Biochemist: A tryptophan flanked by small residues stands out on one helix of our target, a YbaB/EbfC DNA-binding family protein from Knoellia.

The target reads: MLAMSTTPEEDRRRARRWDDPDGAVEAAQERARLATDWSAQMMALTGTGEAERGGISVEVDAEGVLRRLSVTDVVASKGGRVVELGVLTAVRAAQSDVVQQAEALTAQAWGADSRTAQIVSQEYGANLTAPSTQALPNTSGPDGGTW

The starting minibinder reads: SSAIEREGLRDIAALEKNLDKLAEVVKLIKAFPSSPFGAAVEKEFLKQDALGALEKIYNVIREIRNEYGDNKTVMRALAGAEDTADELERKLKS

The predicted pose of the binder on its target:
Amino acid sequence: MLAMSTTPEEDRRRARRWDDPDGAVEAAQERARLATDWSAQMMALTGTGEAERGGISVEVDAEGVLRRLSVTDVVASKGGRVVELGVLTAVRAAQSDVVQQAEALTAQAWGADSRTAQIVSQEYGANLTAPSTQALPNTSGPDGGTW
Amino acid sequence: SSAIEREGLRDIAALEKNLDKLAEVVKLIKAFPSSPFGAAVEKEFLKQDALGALEKIYNVIREIRNEYGDNKTVMRALAGAEDTADELERKLKS
């Protein structure tokens, strides 16, 4: 005969009311689906940048790695300094383009205030705007850093 | 008897549907890439969600054991479901 007052049946009913795996499993499925779509979109990103009124153009991949570089004969004839500065400018623009797209994709998938959005912004900032970009020239300034 | 056994087996069928869905989530987690920025954070959130769902599944397993412990057919089916849950937990924690 089953006991009446503190039966396993009573305990089970209380547990069922508070522990419902259906919702948690469905939420896990939805997040996994969104994460799969998001990661595929992130891995497919490319960024573009230009300098010298389009005479220098670059493409970078999702990690900011240079994949393509184009320099016109007109710009090349202006000399190595112009090409050097232009390529650096175009690369930074392309990397900024990737960052903007990555942030938009992440905000669309998880929300702009999500932890993942914070990490994406932090990781791209640390990897694509490193302190060495501070060496970009201030043009026409005198020696000794007065500009 | 047979009415109690049918009720218990329906509860296990619902549990097994949840385990099947979670097994697909675990497959996605294990295949999830680490390379885009933020991916490692999302992979960890996916694991946390799956482990949270699995905890609720273990609570249901405990409940079924308490209600149907005297029914050998139900308890045999429950043991199979628990083995599946244990495998998923191992995969999530590996």

Structural biologist: That is Trp38. Every structure and outcome here comes from computational prediction of the interface, not measurement. Swaps are in the binder, and the residues they touch are the target's.

Biochemist: Val25 rests on Ala28 and Gln29, while Glu42 pairs with Arg31 and touches Trp38, Trp110 and Thr116. Does V25Q+E42R make the binder less effective?

Structural biologist: Yes, far less, by prediction. Gln25 keeps its neighbours, but Arg42 loses the salt bridge and may be repelled by Arg31.

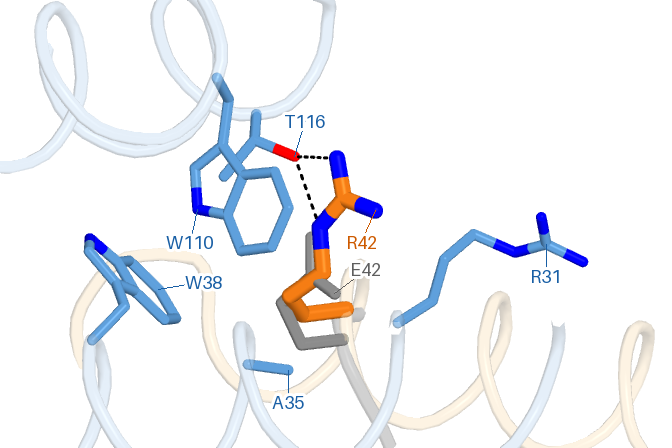
E42R near Arg31, Trp38 and Trp110, with the old side chain gray, the new orange and target residues blue. Each close-up shows one of several predicted models, with close polar atoms joined by dashes; the text follows the consensus of the predictions, so the two can differ.

Biochemist: Ala53 sits against Ala24 and Val25; Glu63 grazes Arg16. Explain what A53Y+E63D does.

Structural biologist: It sharply impairs predicted binding. Tyr53 reaches Pro21, Asp63 has no steady partner, and the binder's Asn18 loses its hydrogen bond to Asp22. The ring may crowd closely packed helices.

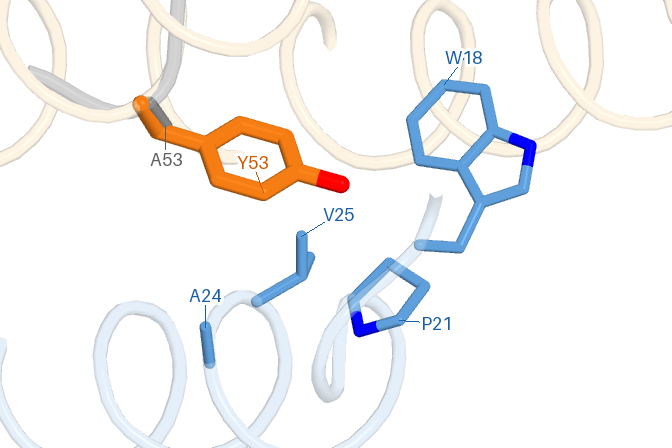
A53Y by Pro21, Ala24 and Val25, with the old binder overlaid on the new pose.

Biochemist: Lys21 lies on Val25 and Gln29; Glu67 has no steady partner. Is K21E+E67K likely to hurt?

Structural biologist: No, the predicted interaction stays about the same. Glu21 only brushes those residues and Lys67 stays free, so the lysine's packing seems dispensable here.

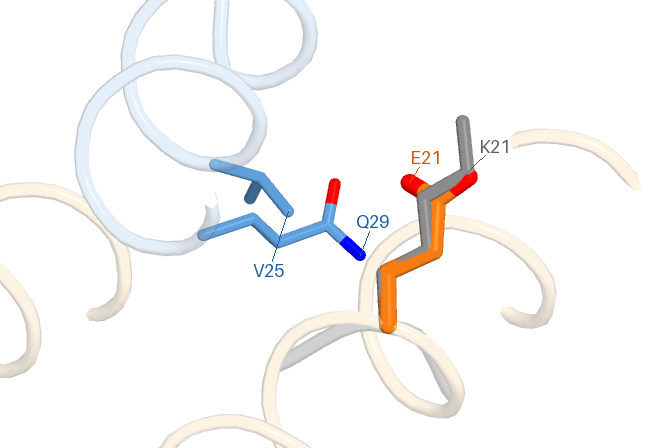
K21E beside Val25 and Gln29.

Biochemist: V25Y+S35D changes the valine on Ala28 and Gln29, and a loop serine grazing Met43 and Glu63. Is it less effective?

Structural biologist: Yes, much less in the model. Asp35 hydrogen-bonds to Ser39, but Tyr25 loses Gln29 and the binder shifts, perhaps to accommodate the ring.

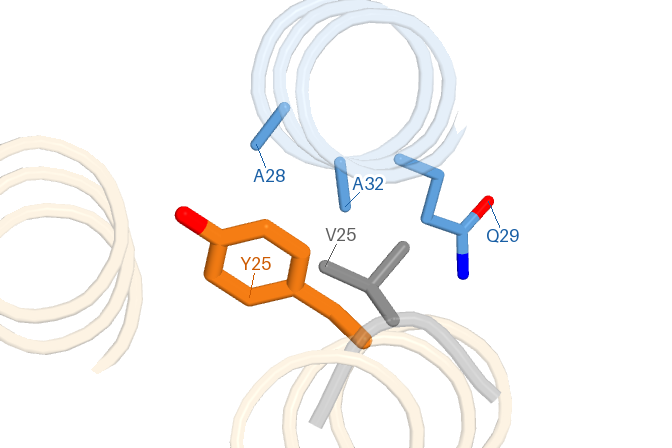
V25Y near Ala28, Gln29 and Ala32.

Biochemist: What does V25F+I57M do, changing that valine and the isoleucine on Pro21?

Structural biologist: It greatly weakens predicted binding. Phe25 trades Gln29 for Ala32, and Met57 leaves Pro21 for Val25. The binder's Leu28 comes off Ala32, suggesting disturbed helix packing.

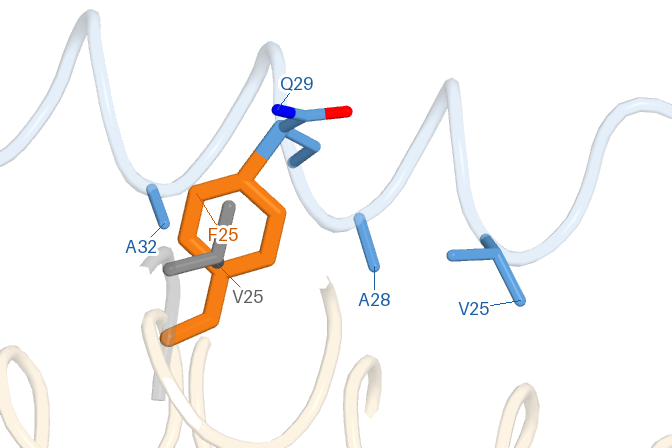
V25F among Val25, Ala28, Gln29 and Ala32 of the target.

Biochemist: Would V25L+L46F hurt? Beyond the same valine, it changes a leucine touching Arg31, Ala32 and Ala35.

Structural biologist: Yes, it likely does. Phe46 keeps those partners, but Leu25 loses Gln29 and polar links to Asp19 disappear. Target alanines probably leave little room for extra bulk, though no mutant changes the binder's Val25 alone.

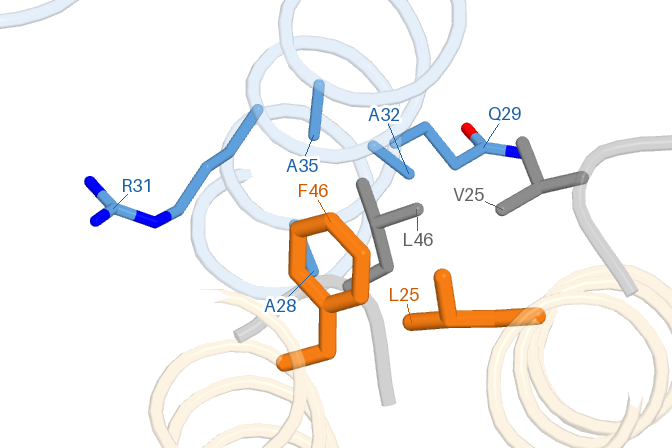
V25L+L46F along Ala28, Gln29, Arg31, Ala32 and Ala35.

Biochemist: Glu63 grazes Arg16, and Asn66 has no steady contact. Does E63Q+N66D reduce effectiveness?

Structural biologist: No, it is predicted to be about equally effective. Gln63 skims Arg16 and Asp19 and Asp66 stays free, so both seem peripheral.

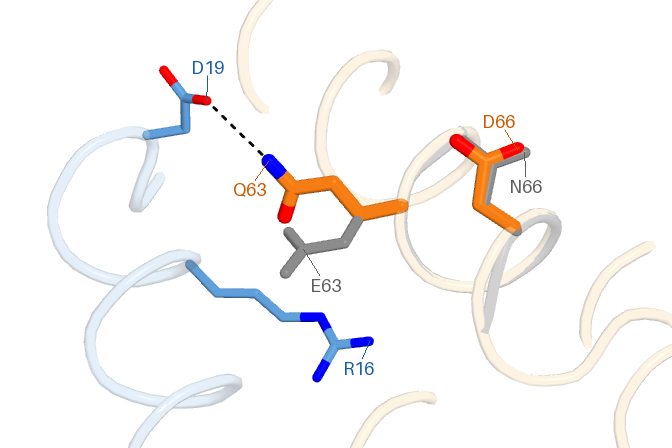
E63Q+N66D near Arg16 and Asp19, with the old binder overlaid on the new pose.

Biochemist: Ser35 skims Met43 and Glu63; Phe45 leans on Arg31 and Arg115. Explain the effect of S35M+F45M.

Structural biologist: It enhances predicted binding and becomes the incumbent. Met35 packs against Met43, Met45 retains Arg31, and the binder's Pro36 reaches Trp38. Better nonpolar packing around the loop is plausible, but either swap could be responsible.

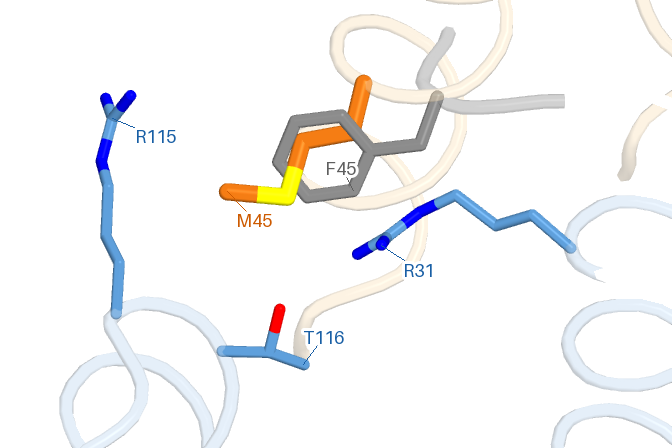
F45M near Arg31, Arg115 and Thr116.

Biochemist: Lys21 still touches Val25 and Gln29, and Ala39 grazes Trp38. Is K21H+A39Y likely to hurt?

Structural biologist: Yes, it is expected to. His21 keeps only Gln29, and Tyr39 gains no real packing. The binder's Pro36 leaves Met43, so the tyrosine may unsettle the loop.

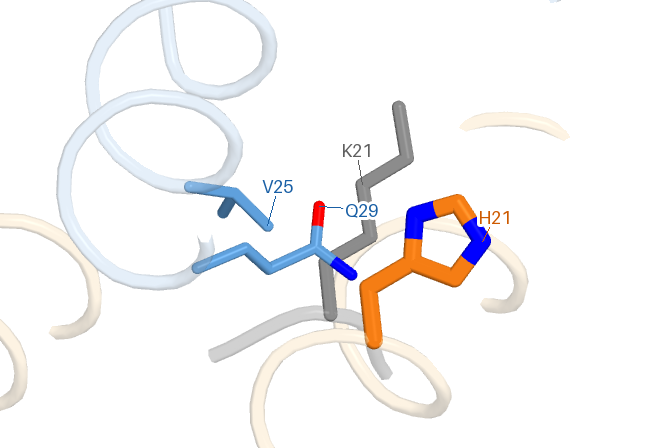
K21H beside Val25 and Gln29.

Biochemist: Phe37 nestles among Val120, Glu123, Tyr124 and Asn127; Met45 touches Arg31. Is F37G+M45L less effective?

Structural biologist: Yes, by prediction. Leu45 keeps Arg31, but Gly37 offers only a backbone hydrogen bond to Glu123. Losing the ring's broad contact is the likelier cause.

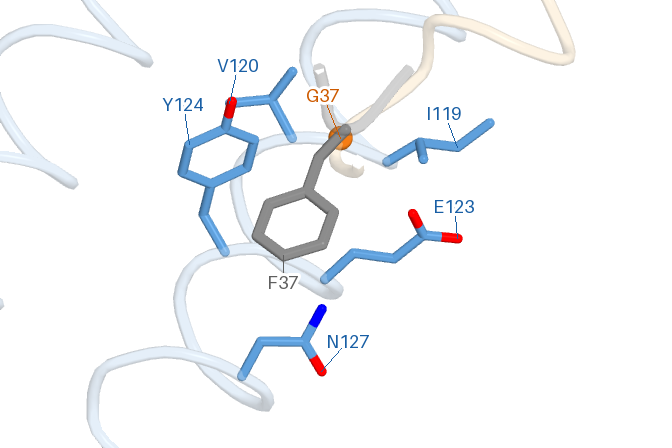
F37G by Val120, Glu123, Tyr124 and Asn127.

Biochemist: Glu42 still pairs with Arg31 beside the tryptophans, and Val60 covers Pro21. What does E42Y+V60R do?

Structural biologist: It leaves predicted binding about unchanged, though the binder shifts. Tyr42 packs against Trp38, Thr116, Ile119 and Val120, while Arg60 keeps Pro21 but nears the like-charged Arg16. New packing may offset the lost salt bridge.

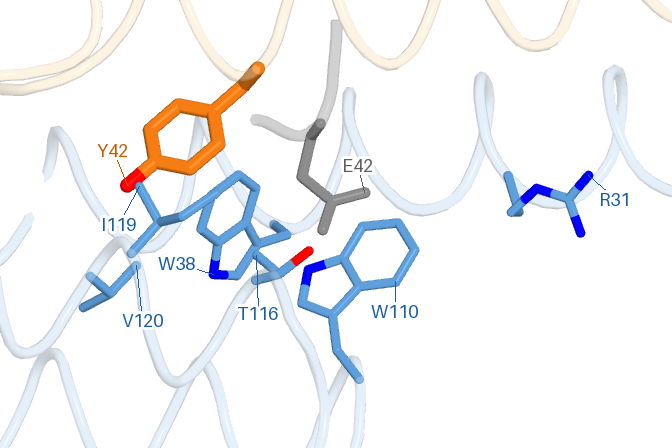
E42Y among Arg31, Trp38, Thr116, Ile119 and Val120.

Biochemist: Asp11 pairs with Arg14, and Phe32 rests on Ala35. Would D11E+F32E hurt?

Structural biologist: Yes, it likely would. Neither glutamate finds a steady partner. A charge probably suits that nonpolar spot poorly, though the lost salt bridge may also matter.

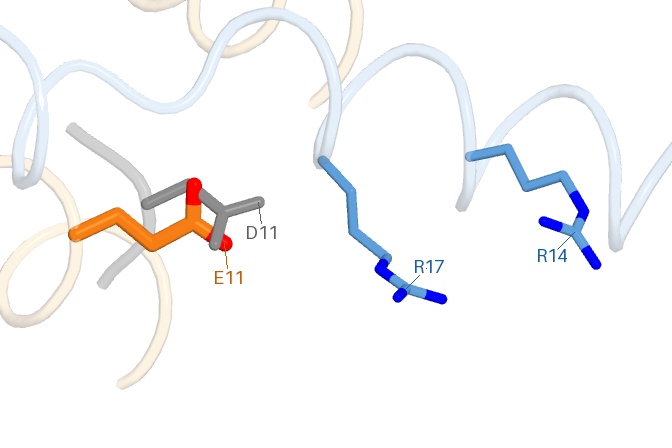
D11E near Arg14 and Arg17.

Biochemist: Met45 touches Arg31, and Glu63 now skims Arg17. Does M45Q+E63Y make it less effective?

Structural biologist: No, about equally effective in the model. Gln45 keeps Arg31 and Tyr63 has no steady contact, suggesting position 45 tolerates a flexible polar chain.

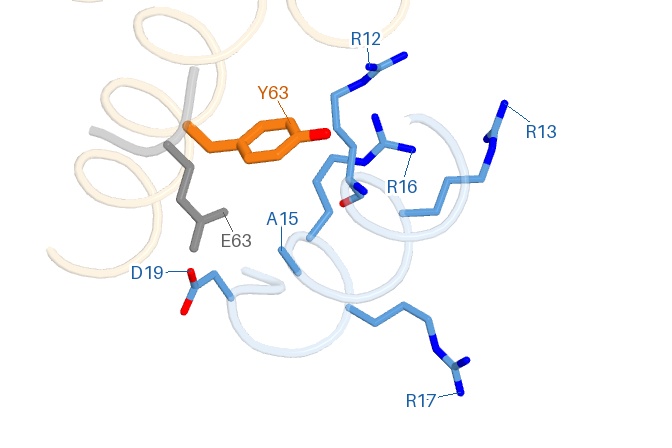
E63Y near Arg16, Arg17 and Asp19.

Biochemist: Explain K21E+L28Y. The lysine lies on Val25 and Gln29, and the leucine now only brushes Ala32 and Thr36.

Structural biologist: It impairs predicted binding. Glu21 keeps Val25 and Tyr28 meets Ala32, but the binder's Leu46 loses Ala35. K21E was tolerated in another pairing, which casts suspicion on the tyrosine's bulk.

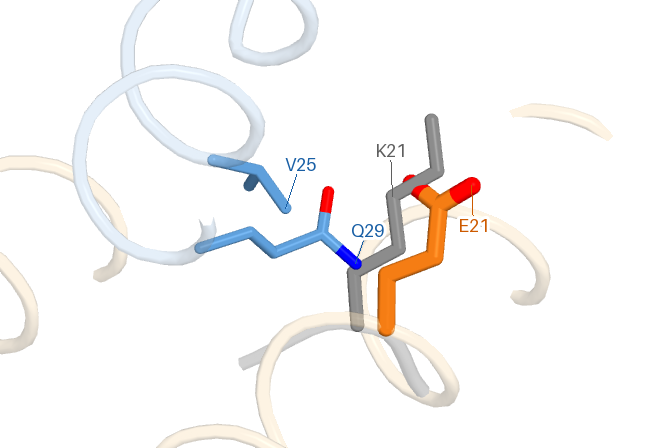
K21E next to Val25 and Gln29.

Biochemist: Glu7 sits near the like-charged Glu10, and Ala39 grazes Trp38. Is E7I+A39L likely to hurt?

Structural biologist: No, the interaction probably stays the same. Ile7 has no steady partner. Leu39 gains Trp38, Ser39 and Met42, but the binder's Met35 and Pro36 lose contacts, perhaps cancelling that gain.

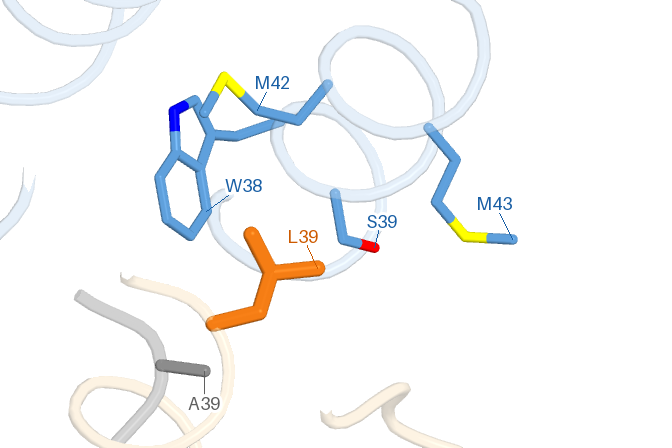
A39L beside Trp38, Ser39 and Met42.

Biochemist: Val41 touches Arg115 and Ile119; Glu42 bonds to Arg31 and Thr116 beside Trp38 and Trp110. Is V41A+E42M less effective?

Structural biologist: No, it is predicted to be more effective, and becomes the incumbent. Ala41 keeps Ile119, while Met42 packs against Ala35, Trp38, Trp110, Thr116 and Trp147. A flexible nonpolar chain plausibly suits this aromatic pocket better than a charge, though the alanine may contribute.

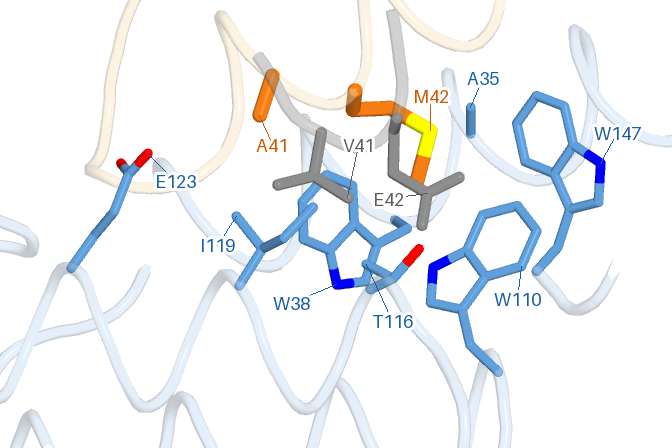
V41A+E42M among Ala35, Trp38, Trp110, Thr116, Ile119 and Trp147.

Biochemist: With Met42 in that pocket and Glu67 now paired with Arg17, what does M42V+E67Q do?

Structural biologist: It weakens predicted binding. Val42 retains only Trp38 and Trp110, probably being too short, and Gln67 reduces the salt bridge to a hydrogen bond.

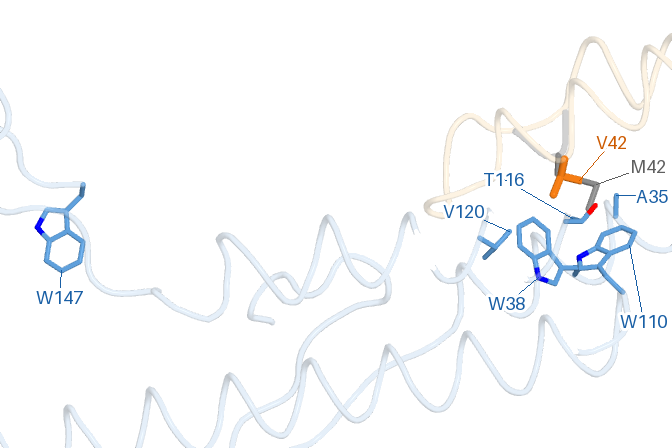
M42V near Ala35, Trp38, Trp110, Thr116 and Trp147.

Biochemist: Which design comes out best?

Structural biologist: The incumbent carrying S35M+V41A+E42M+F45M, predicted to bind far better than the start, with a confidently modelled interface.

Its sequence is: SSAIEREGLRDIAALEKNLDKLAEVVKLIKAFPSMPFGAAAMKEMLKQDALGALEKIYNVIREIRNEYGDNKTVMRALAGAEDTADELERKLKS

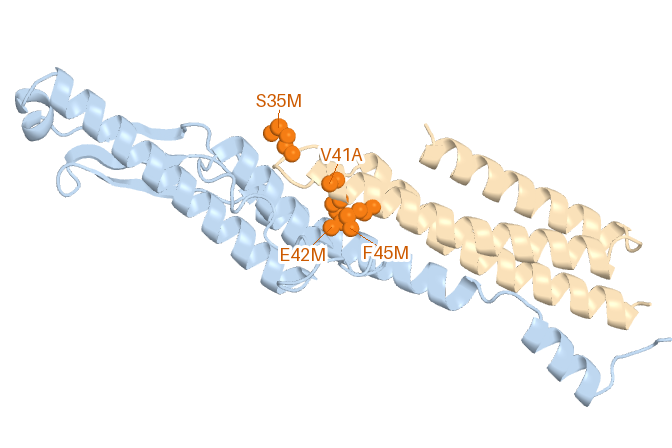
The final complex, with the target pale blue, the binder pale orange and changed side chains as orange spheres.

Biochemist: So what does this target want from a binder?

Structural biologist: The predictions favor a long, flexible nonpolar side chain at binder position 42, among the target's tryptophans, and an aromatic ring at 37, against Tyr124 and its neighbours. They favor keeping the binder's Phe32 and Leu46 near the target's Ala35, and its compact Val25 and Ala53 against the alanine-rich helix. Methionine fits at 35 and 45, with glutamine also tolerated at 45, while 63 is permissive.

Since the swaps come in pairs, individual blame remains an inference. Still, the predictions argue against extra bulk at 25, 28 and 53, arginine or a short side chain at 42, a charge at 32, and removing the ring at 37.